Nanobody recognition of a helical site on ribosomal protein L29

A surface that mixes hydrocarbon with charge makes two demands on a binder: nonpolar side chains must be covered closely, while charged neighbours need either water or a suitable partner. The site studied here, on 50S ribosomal protein L29 from Terriglobia bacterium, posed this problem along helices bearing alanine, leucine and isoleucine among arginine, lysine and glutamate. All structures and binding outcomes below came from a prediction model, and none was measured.

Target sequence: MPKRHRHPLTKHLRIIRQSLTAIDRSLGRVVALTNRAVRGASADRGPQKRKLKLSPKRRAELKLQGQYMGYVRRLKPRQKAQVKALRMEKGVRAAIEIARRMAKA

Starting nanobody: QVQLVESGGGLVQPGGSLRLSCAASRSISDFLSVGWYRQAPGKERESVASHGPEDYITYADSVKGRFTISRDNAKNTVYLQMNSLKPEDTAVYYCTTKEVDTMRRSWGQGTQVTVSS

Modelled complex:
Amino acid sequence: MPKRHRHPLTKHLRIIRQSLTAIDRSLGRVVALTNRAVRGASADRGPQKRKLKLSPKRRAELKLQGQYMGYVRRLKPRQKAQVKALRMEKGVRAAIEIARRMAKA
Amino acid sequence: QVQLVESGGGLVQPGGSLRLSCAASRSISDFLSVGWYRQAPGKERESVASHGPEDYITYADSVKGRFTISRDNAKNTVYLQMNSLKPEDTAVYYCTTKEVDTMRRSWGQGTQVTVSS
């Protein structure tokens, strides 16, 4: 078991945690500012407001990404490589289906 | 590198059948896909059938229902059963593999299929 030197390791862990928190806060601000800017636009207010809330198409894409990652995590490295290559060639829906089959086998 | 050797081509009448075989020098389970392309005179090479992982199979629209791709991993062999052949199916048929890591294709030398009365 590696021995912990409190000063160097604890400092690195705190820096990593602070960086992750700052990234999370920055992402939240970008989303909020984008939503506010679009809501403030006068032309086509209805459609532009919907764009800030993630369109149905974008929401569906995020759902597919979650399904993909959920199956890919279960796969052996060789299988992950095959599924990633399949996604690049045939798209995420084909990749999810094949990853699902690999995870059941 | 993989060596691919096609066989089973020939001359056949419209409505007839042929079965193409492709022997690979490596395990075909290692590839992203194995499959068949064809090239008719004066035309670009086109995909005919592809067999990916976990029986992910695709066909060109023009051959769906008539052609069947299959493989035997133990024999490192890929097959193309071609039924209800039409003059439009006349082409050189190439066995092909696609690598997982590099996405590069390898090709056989091709086998001629001629559908003519």
């Amino acid at each position: 078991m590696p021995k912990r030197h409190r000063h160097p390791l604890t400092k690195h862990l705190r820096i990593i945690r602070q960086s992750l928190t700052a990234i999370d806060r920055s992402l939240g601000r970008v989303v909020a500012l984008t939503n506010r800017a679009v809501r403030g636009a006068s032309a086509d207010r209805g459609p532009q407001k919907r764009k800030l809330k993630l369109s149905p198409k974008r929401r569906a894409e995020l759902k597919l990404q979650g399904q993909y990652m959920g199956y890919v995590r279960r796969l052996k490295p060789r299988q992950k490589a095959q599924v990633k290559a399949l996604r690049m060639e045939k798209g995420v829906r084909a990749a999810i289906e094949i990853a699902r089959r690999m995870a059941k086998a | 590198q993989v060596q691919l050797v096609e066989s089973g081509g020939g001359l056949v009448q419209p409505g007839g059948s042929l079965r193409l075989s492709c022997a690979a020098s490596r395990s075909i389970s290692d590839f992203l896909s194995v499959g068949w392309y064809r090239q008719a005179p004066g035309k670009e090479r086109e995909s005919v059938a592809s067999h990916g992982p976990e029986d992910y199979i695709t066909y060109a629209d023009s051959v769906k229902g008539r052609f069947t791709i299959s493989r035997d991993n133990a024999k490192n062999t890929v097959y193309l059963q071609m039924n209800s052949l039409k003059p439009e199916d006349t082409a050189v048929y190439y066995c092909t593999t696609k690598e997982v890591d590099t996405m590069r294709r390898s090709w056989g030398q091709g086998t001629q299929v001629t559908v003519s009365s």

Residues are numbered sequentially along each chain, not by an antibody scheme. Every swap was made in the nanobody and judged against the working design, the best so far, which stayed unchanged unless stated.

Round 1. Tyr56 to Arg in CDR2, with Val100 to Tyr in CDR3, ranked far lower. Tyr56 had rested against target Leu86, Lys90, Ala94 and Ile98, and Val100 against target Ala81 and Gln82. The variant could not be placed reliably. A positive charge beside Lys90, or a large ring replacing a compact side chain, may have been responsible.

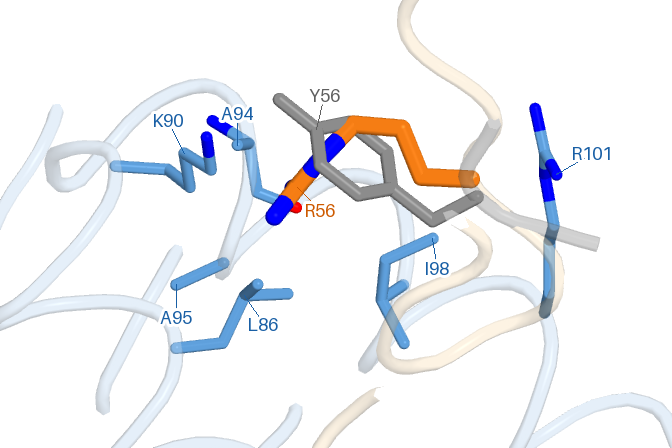
Tyr56 to Arg, laid onto the earlier pose near target Leu86, Lys90 and Ile98, with the old side chain gray, the new one orange and target residues blue. In every panel, a dashed line is a polar contact in that particular model; a bond that most other predictions lack is treated as absent in the text.

Round 2. Glu54 to Met in CDR2 and Met103 to Arg in CDR3 improved predicted binding. Met54 kept the glutamate's packing on target Ile98, Arg101 and Met102 and its backbone hydrogen bond to Arg101, plausibly suiting that largely nonpolar patch better. Met103 had touched only target Ala85, whereas Arg103 also reached Met88 and Glu89, forming a salt bridge with the latter. Either swap could have supplied the gain, and both entered the working design.

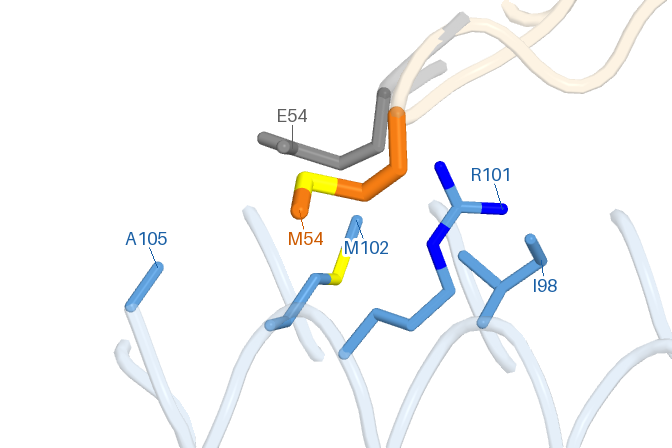
Glu54 to Met beside target Ile98, Arg101 and Met102, with the old binder laid onto the new pose.

Round 3. With Ser29 to Gly and Phe31 to Trp in CDR1, the modelled interaction became much weaker. Neither old residue had a steady contact in the working design, and both replacements merely grazed target Gln82. The binder's Leu32 traded target Gln82 for Glu89. These small shifts did not explain so large a loss.

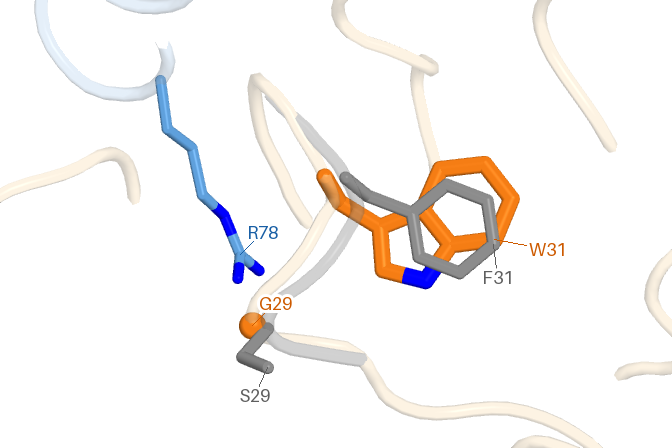
Ser29 to Gly and Phe31 to Trp, shown with target Arg78.

Round 4. Pro53 to Tyr in CDR2 and Val100 to Asn greatly reduced predicted binding. Pro53 had brushed target Ile98 and Met102, and Val100 had covered Ala81 and Gln82; now no dependable pose emerged. Losing proline's rigidity or setting a polar amide against alanine could each have been costly.

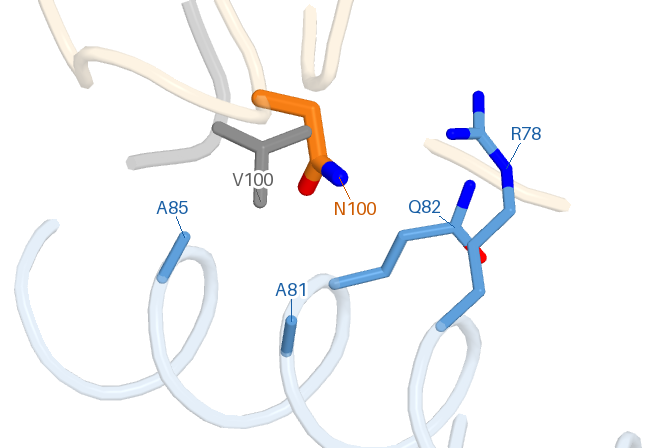
Val100 to Asn near target Ala81 and Gln82.

Round 5. Pro53 to Leu, paired with Asp101 to His in CDR3, ranked lower. Leucine extended proline's light touch into packing on target Gln82, Leu86, Ile98 and Met102, although the binder's Leu32 left Gln82. His101, like the aspartate, only skimmed target Ala81. The added packing brought no net benefit, perhaps because proline helped shape the loop.

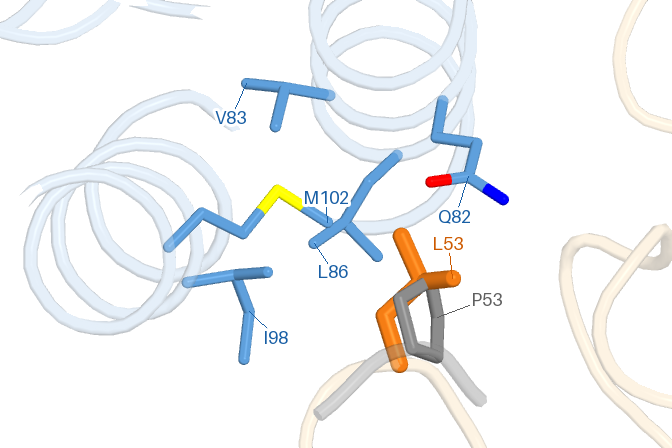
Pro53 to Leu among target Gln82, Leu86, Ile98 and Met102.

Round 6. Phe31 to Tyr and, in CDR3, Glu99 to Lys made the modelled interaction far weaker. Neither original residue had held the target steadily, yet the variant found no reliable placement. Contacts offered no explanation, though the charge reversal may have been unfavorable near so basic a protein.

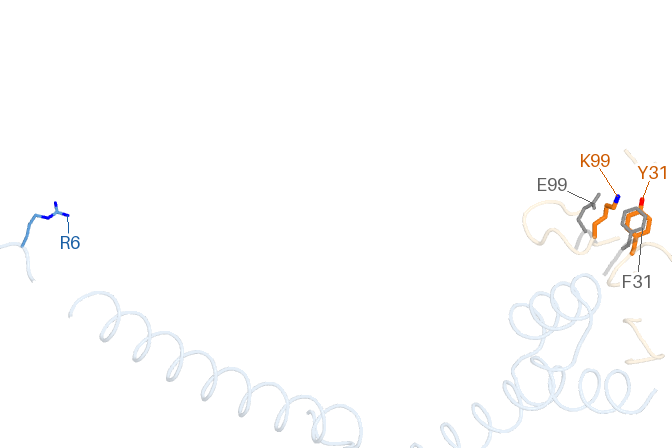
Phe31 to Tyr and Glu99 to Lys, shown with target Arg6.

Round 7. After Ser29 to Asn and Tyr56 to Ala, predicted binding was sharply reduced. Ser29 had lacked a lasting partner, but Tyr56 had lain against target Leu86 and Ile98, a surface that a methyl group could hardly cover. The loss of the ring was the likelier reason that no trustworthy pose remained.

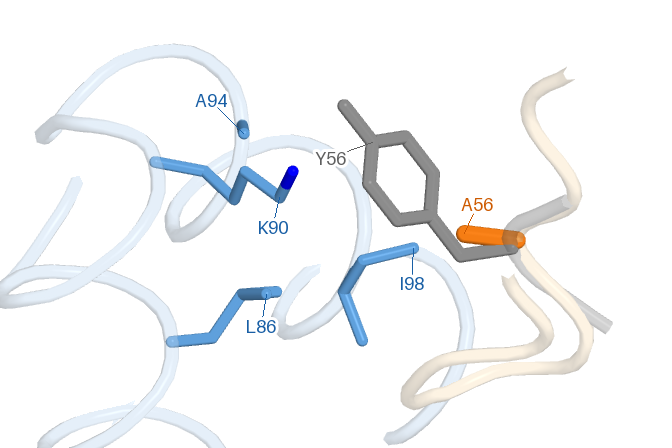
Tyr56 to Ala, laid onto the earlier pose beside target Leu86 and Ile98.

Round 8. Phe31 to Tyr combined with Tyr56 to His ranked lower. Position 31 went from no steady contact to a faint one with target Gln82. His56 kept target Ile98 but let go of Leu86, suggesting that a smaller, more polar ring only partly replaced tyrosine.

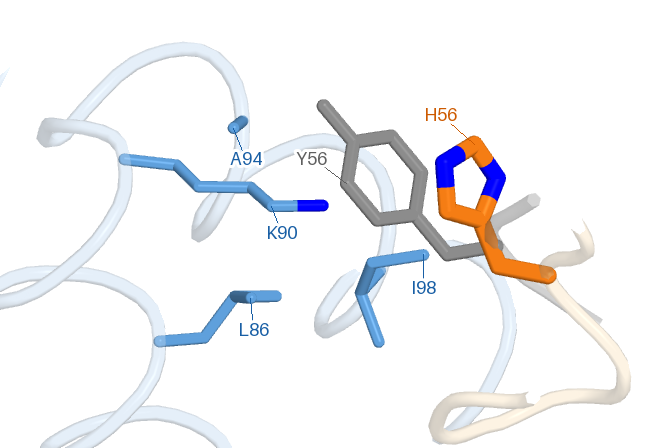
Tyr56 to His near target Leu86 and Ile98.

Round 9. Glu99 to Asp and Arg103 to Lys, both preserving charge, greatly weakened the modelled interaction. Position 99 still had no steady partner. Lys103 retained target Ala85 but lost Met88 and the salt bridge to Glu89. The binder's Lys98 also lost its bridge to Glu89, and a new one from the binder's Arg105 apparently did not compensate. Arginine's longer reach and broad guanidinium group may have mattered beyond charge alone.

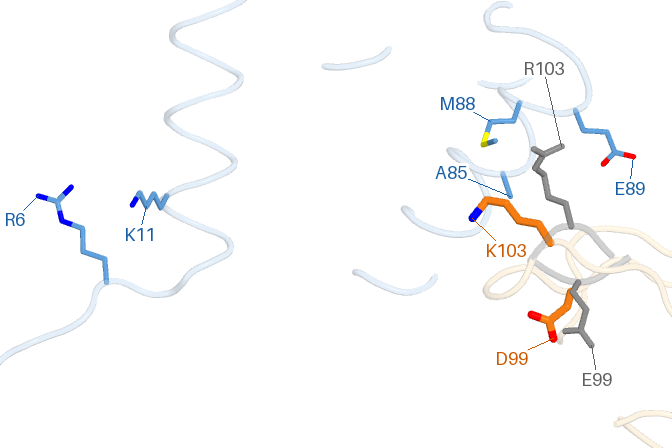
Arg103 to Lys and Glu99 to Asp, with target Ala85, Met88 and Glu89 among the residues drawn.

Round 10. Gly52 to Phe and Thr58 to Asp, both in CDR2, ranked higher. Neither position had made a steady contact before. Phe52 now packed against target Leu86 and Lys90, while Asp58 formed a salt bridge with Lys90, a pairing suited to lysine's hydrocarbon stem and charged tip. The binder's Asp55 gained a backbone hydrogen bond to target Arg101, Tyr56 reached Glu97, and Leu32 gave up Gln82. Both swaps joined the working design, their separate contributions unknown.

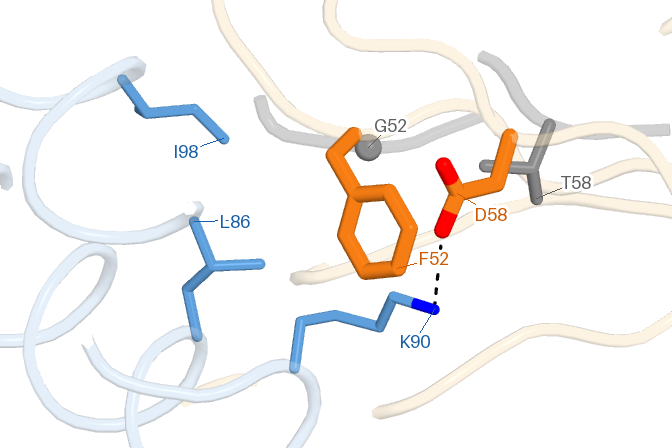
Gly52 to Phe and Thr58 to Asp beside target Leu86 and Lys90.

Round 11. Predicted binding was reduced by Asp30 to Leu and Leu32 to Phe in CDR1. Position 30 exchanged its salt bridge with target Arg78 for a backbone hydrogen bond. Phe32 kept target Ala85 and Leu86 but met Gln82 instead of Glu89. Ser29 lost its backbone bond to Arg78, and the binder's Lys98 and Arg103 lost packing on Glu89 and Met88, respectively. Both the missing charge and the added bulk were plausible causes.

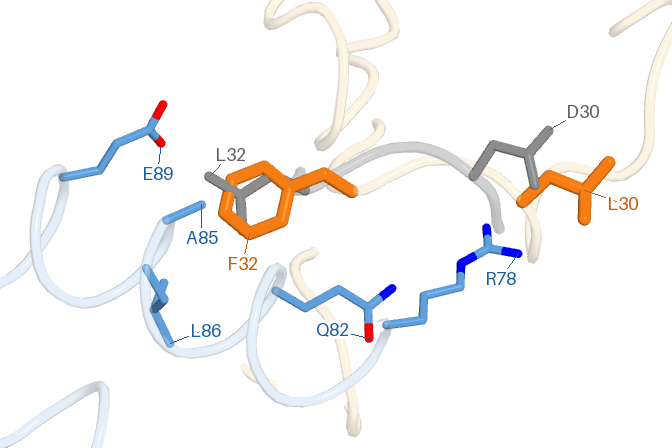
Leu32 to Phe and Asp30 to Leu near target Arg78, Ala85, Leu86 and Glu89.

Round 12. Leu32 to Trp with Arg103 to Tyr ranked far lower. Trp32 kept target Ala85 and Leu86, added Gln82 and hydrogen-bonded to Glu89, but neutral Tyr103 held only Ala85, losing Met88 and the salt bridge. The pose shifted, and the binder's Ser29, Lys98 and Val100 lost contacts with Arg78, Glu89 and Ala81, respectively. The new hydrogen bond seemingly could not offset these losses.

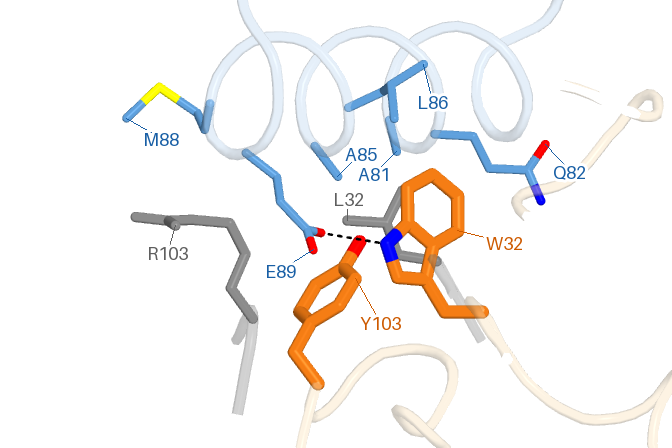
Leu32 to Trp and Arg103 to Tyr against target Ala85, Leu86, Met88 and Glu89.

Round 13. The modelled interaction grew much weaker with Leu32 to Thr and Arg103 to Lys. Short, polar Thr32 retained only target Ala85, and Lys103 only Met88. The binder's Ser33 gained a hydrogen bond to target Glu89, but both salt bridges to that glutamate disappeared, as did the bond from Ser29 to Arg78. The lost bridges echoed round 9, again implicating lysine at 103.

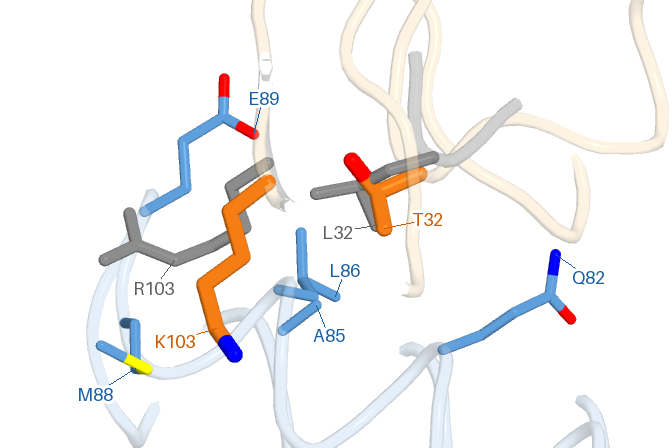
Leu32 to Thr and Arg103 to Lys near target Ala85, Leu86, Met88 and Glu89.

Round 14. Ser29 to Ala and Leu32 to Met reduced predicted binding. The backbone hydrogen bond from position 29 moved from target Arg78 to Gln82, while Met32 matched leucine's contacts with Ala85, Leu86 and Glu89. Methionine's greater flexibility may have carried a cost, but the contacts gave no clear cause.

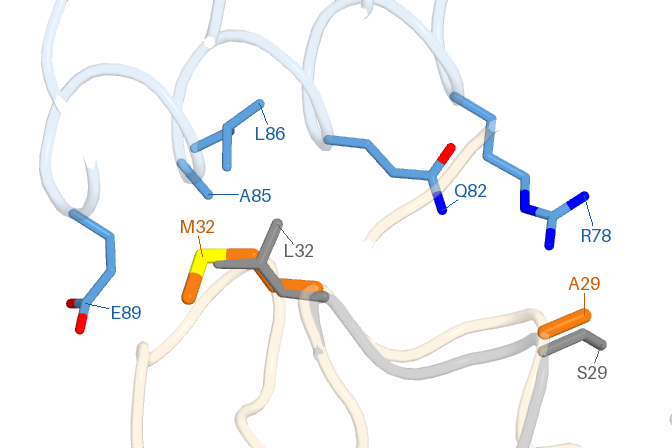
Leu32 to Met and Ser29 to Ala, shown with target Arg78, Gln82, Ala85 and Leu86.

Round 15. Tyr56 to Ala together with Val100 to Phe ranked far lower. Tyr56 had by then settled against target Ala94, Glu97 and Ile98, with Val100 still on Ala81 and Gln82. No convincing pose survived, consistent with too little side chain at one position, too much at the other, or both.

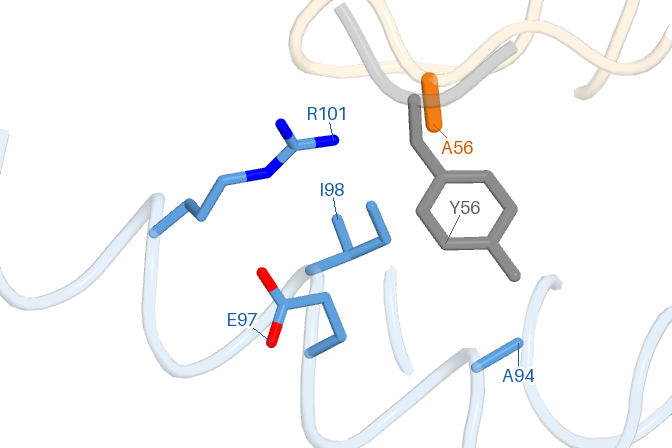
Tyr56 to Ala beside target Ala94, Glu97 and Ile98.

Round 16. Asp30 to Glu and Pro53 to Trp weakened the modelled interaction. Despite keeping its charge, Glu30 lost the salt bridge with target Arg78. Trp53 lay on target Gln82 and Ala85 instead of proline's partner, Ile98. The binder's Val100 lost Ala81 and Gln82, perhaps displaced by the indole, and Ser29 lost Arg78.

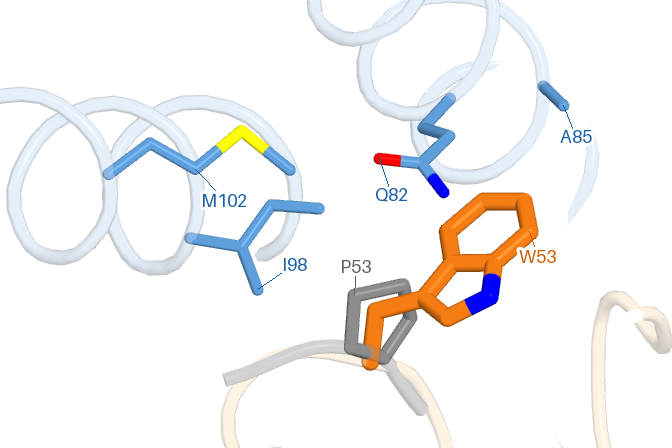
Pro53 to Trp among target Gln82, Ala85, Ile98 and Met102.

The best design was that of round 10, carrying Gly52 to Phe, Glu54 to Met, Thr58 to Asp and Met103 to Arg. It ranked far higher than the starting nanobody, and its predicted interface was moderately confident.

Final nanobody: QVQLVESGGGLVQPGGSLRLSCAASRSISDFLSVGWYRQAPGKERESVASHFPMDYIDYADSVKGRFTISRDNAKNTVYLQMNSLKPEDTAVYYCTTKEVDTRRRSWGQGTQVTVSS

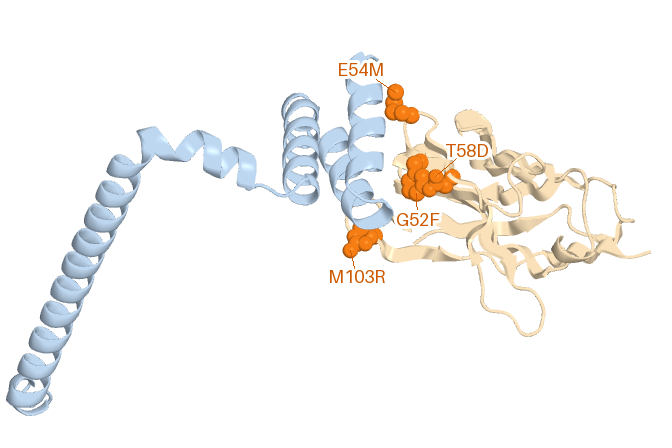
The final complex, with the target pale blue, the binder pale orange and side chains that differ from the start as orange spheres.

Because swaps always came in pairs, preferences at single positions remain inferences. The predictions favored close nonpolar cover: Leu32 on target Ala85 and Leu86, Phe52 on Leu86 and Lys90, Met54 on Ile98 and Met102, an aromatic Tyr56 on Ala94 and Ile98, and compact Val100 on Ala81 and Gln82. They also favored well-placed opposite charges, with Asp30 for target Arg78, Asp58 for Lys90, and Lys98 and Arg103 for Glu89, alongside backbone hydrogen bonds to Arg78 and Arg101. On this predicted evidence, a binder should avoid large rings at 32, 53 and 100, small or more polar replacements at 32 and 56, and like-charged substitutes at 30 and 103 that fail to keep the salt bridge.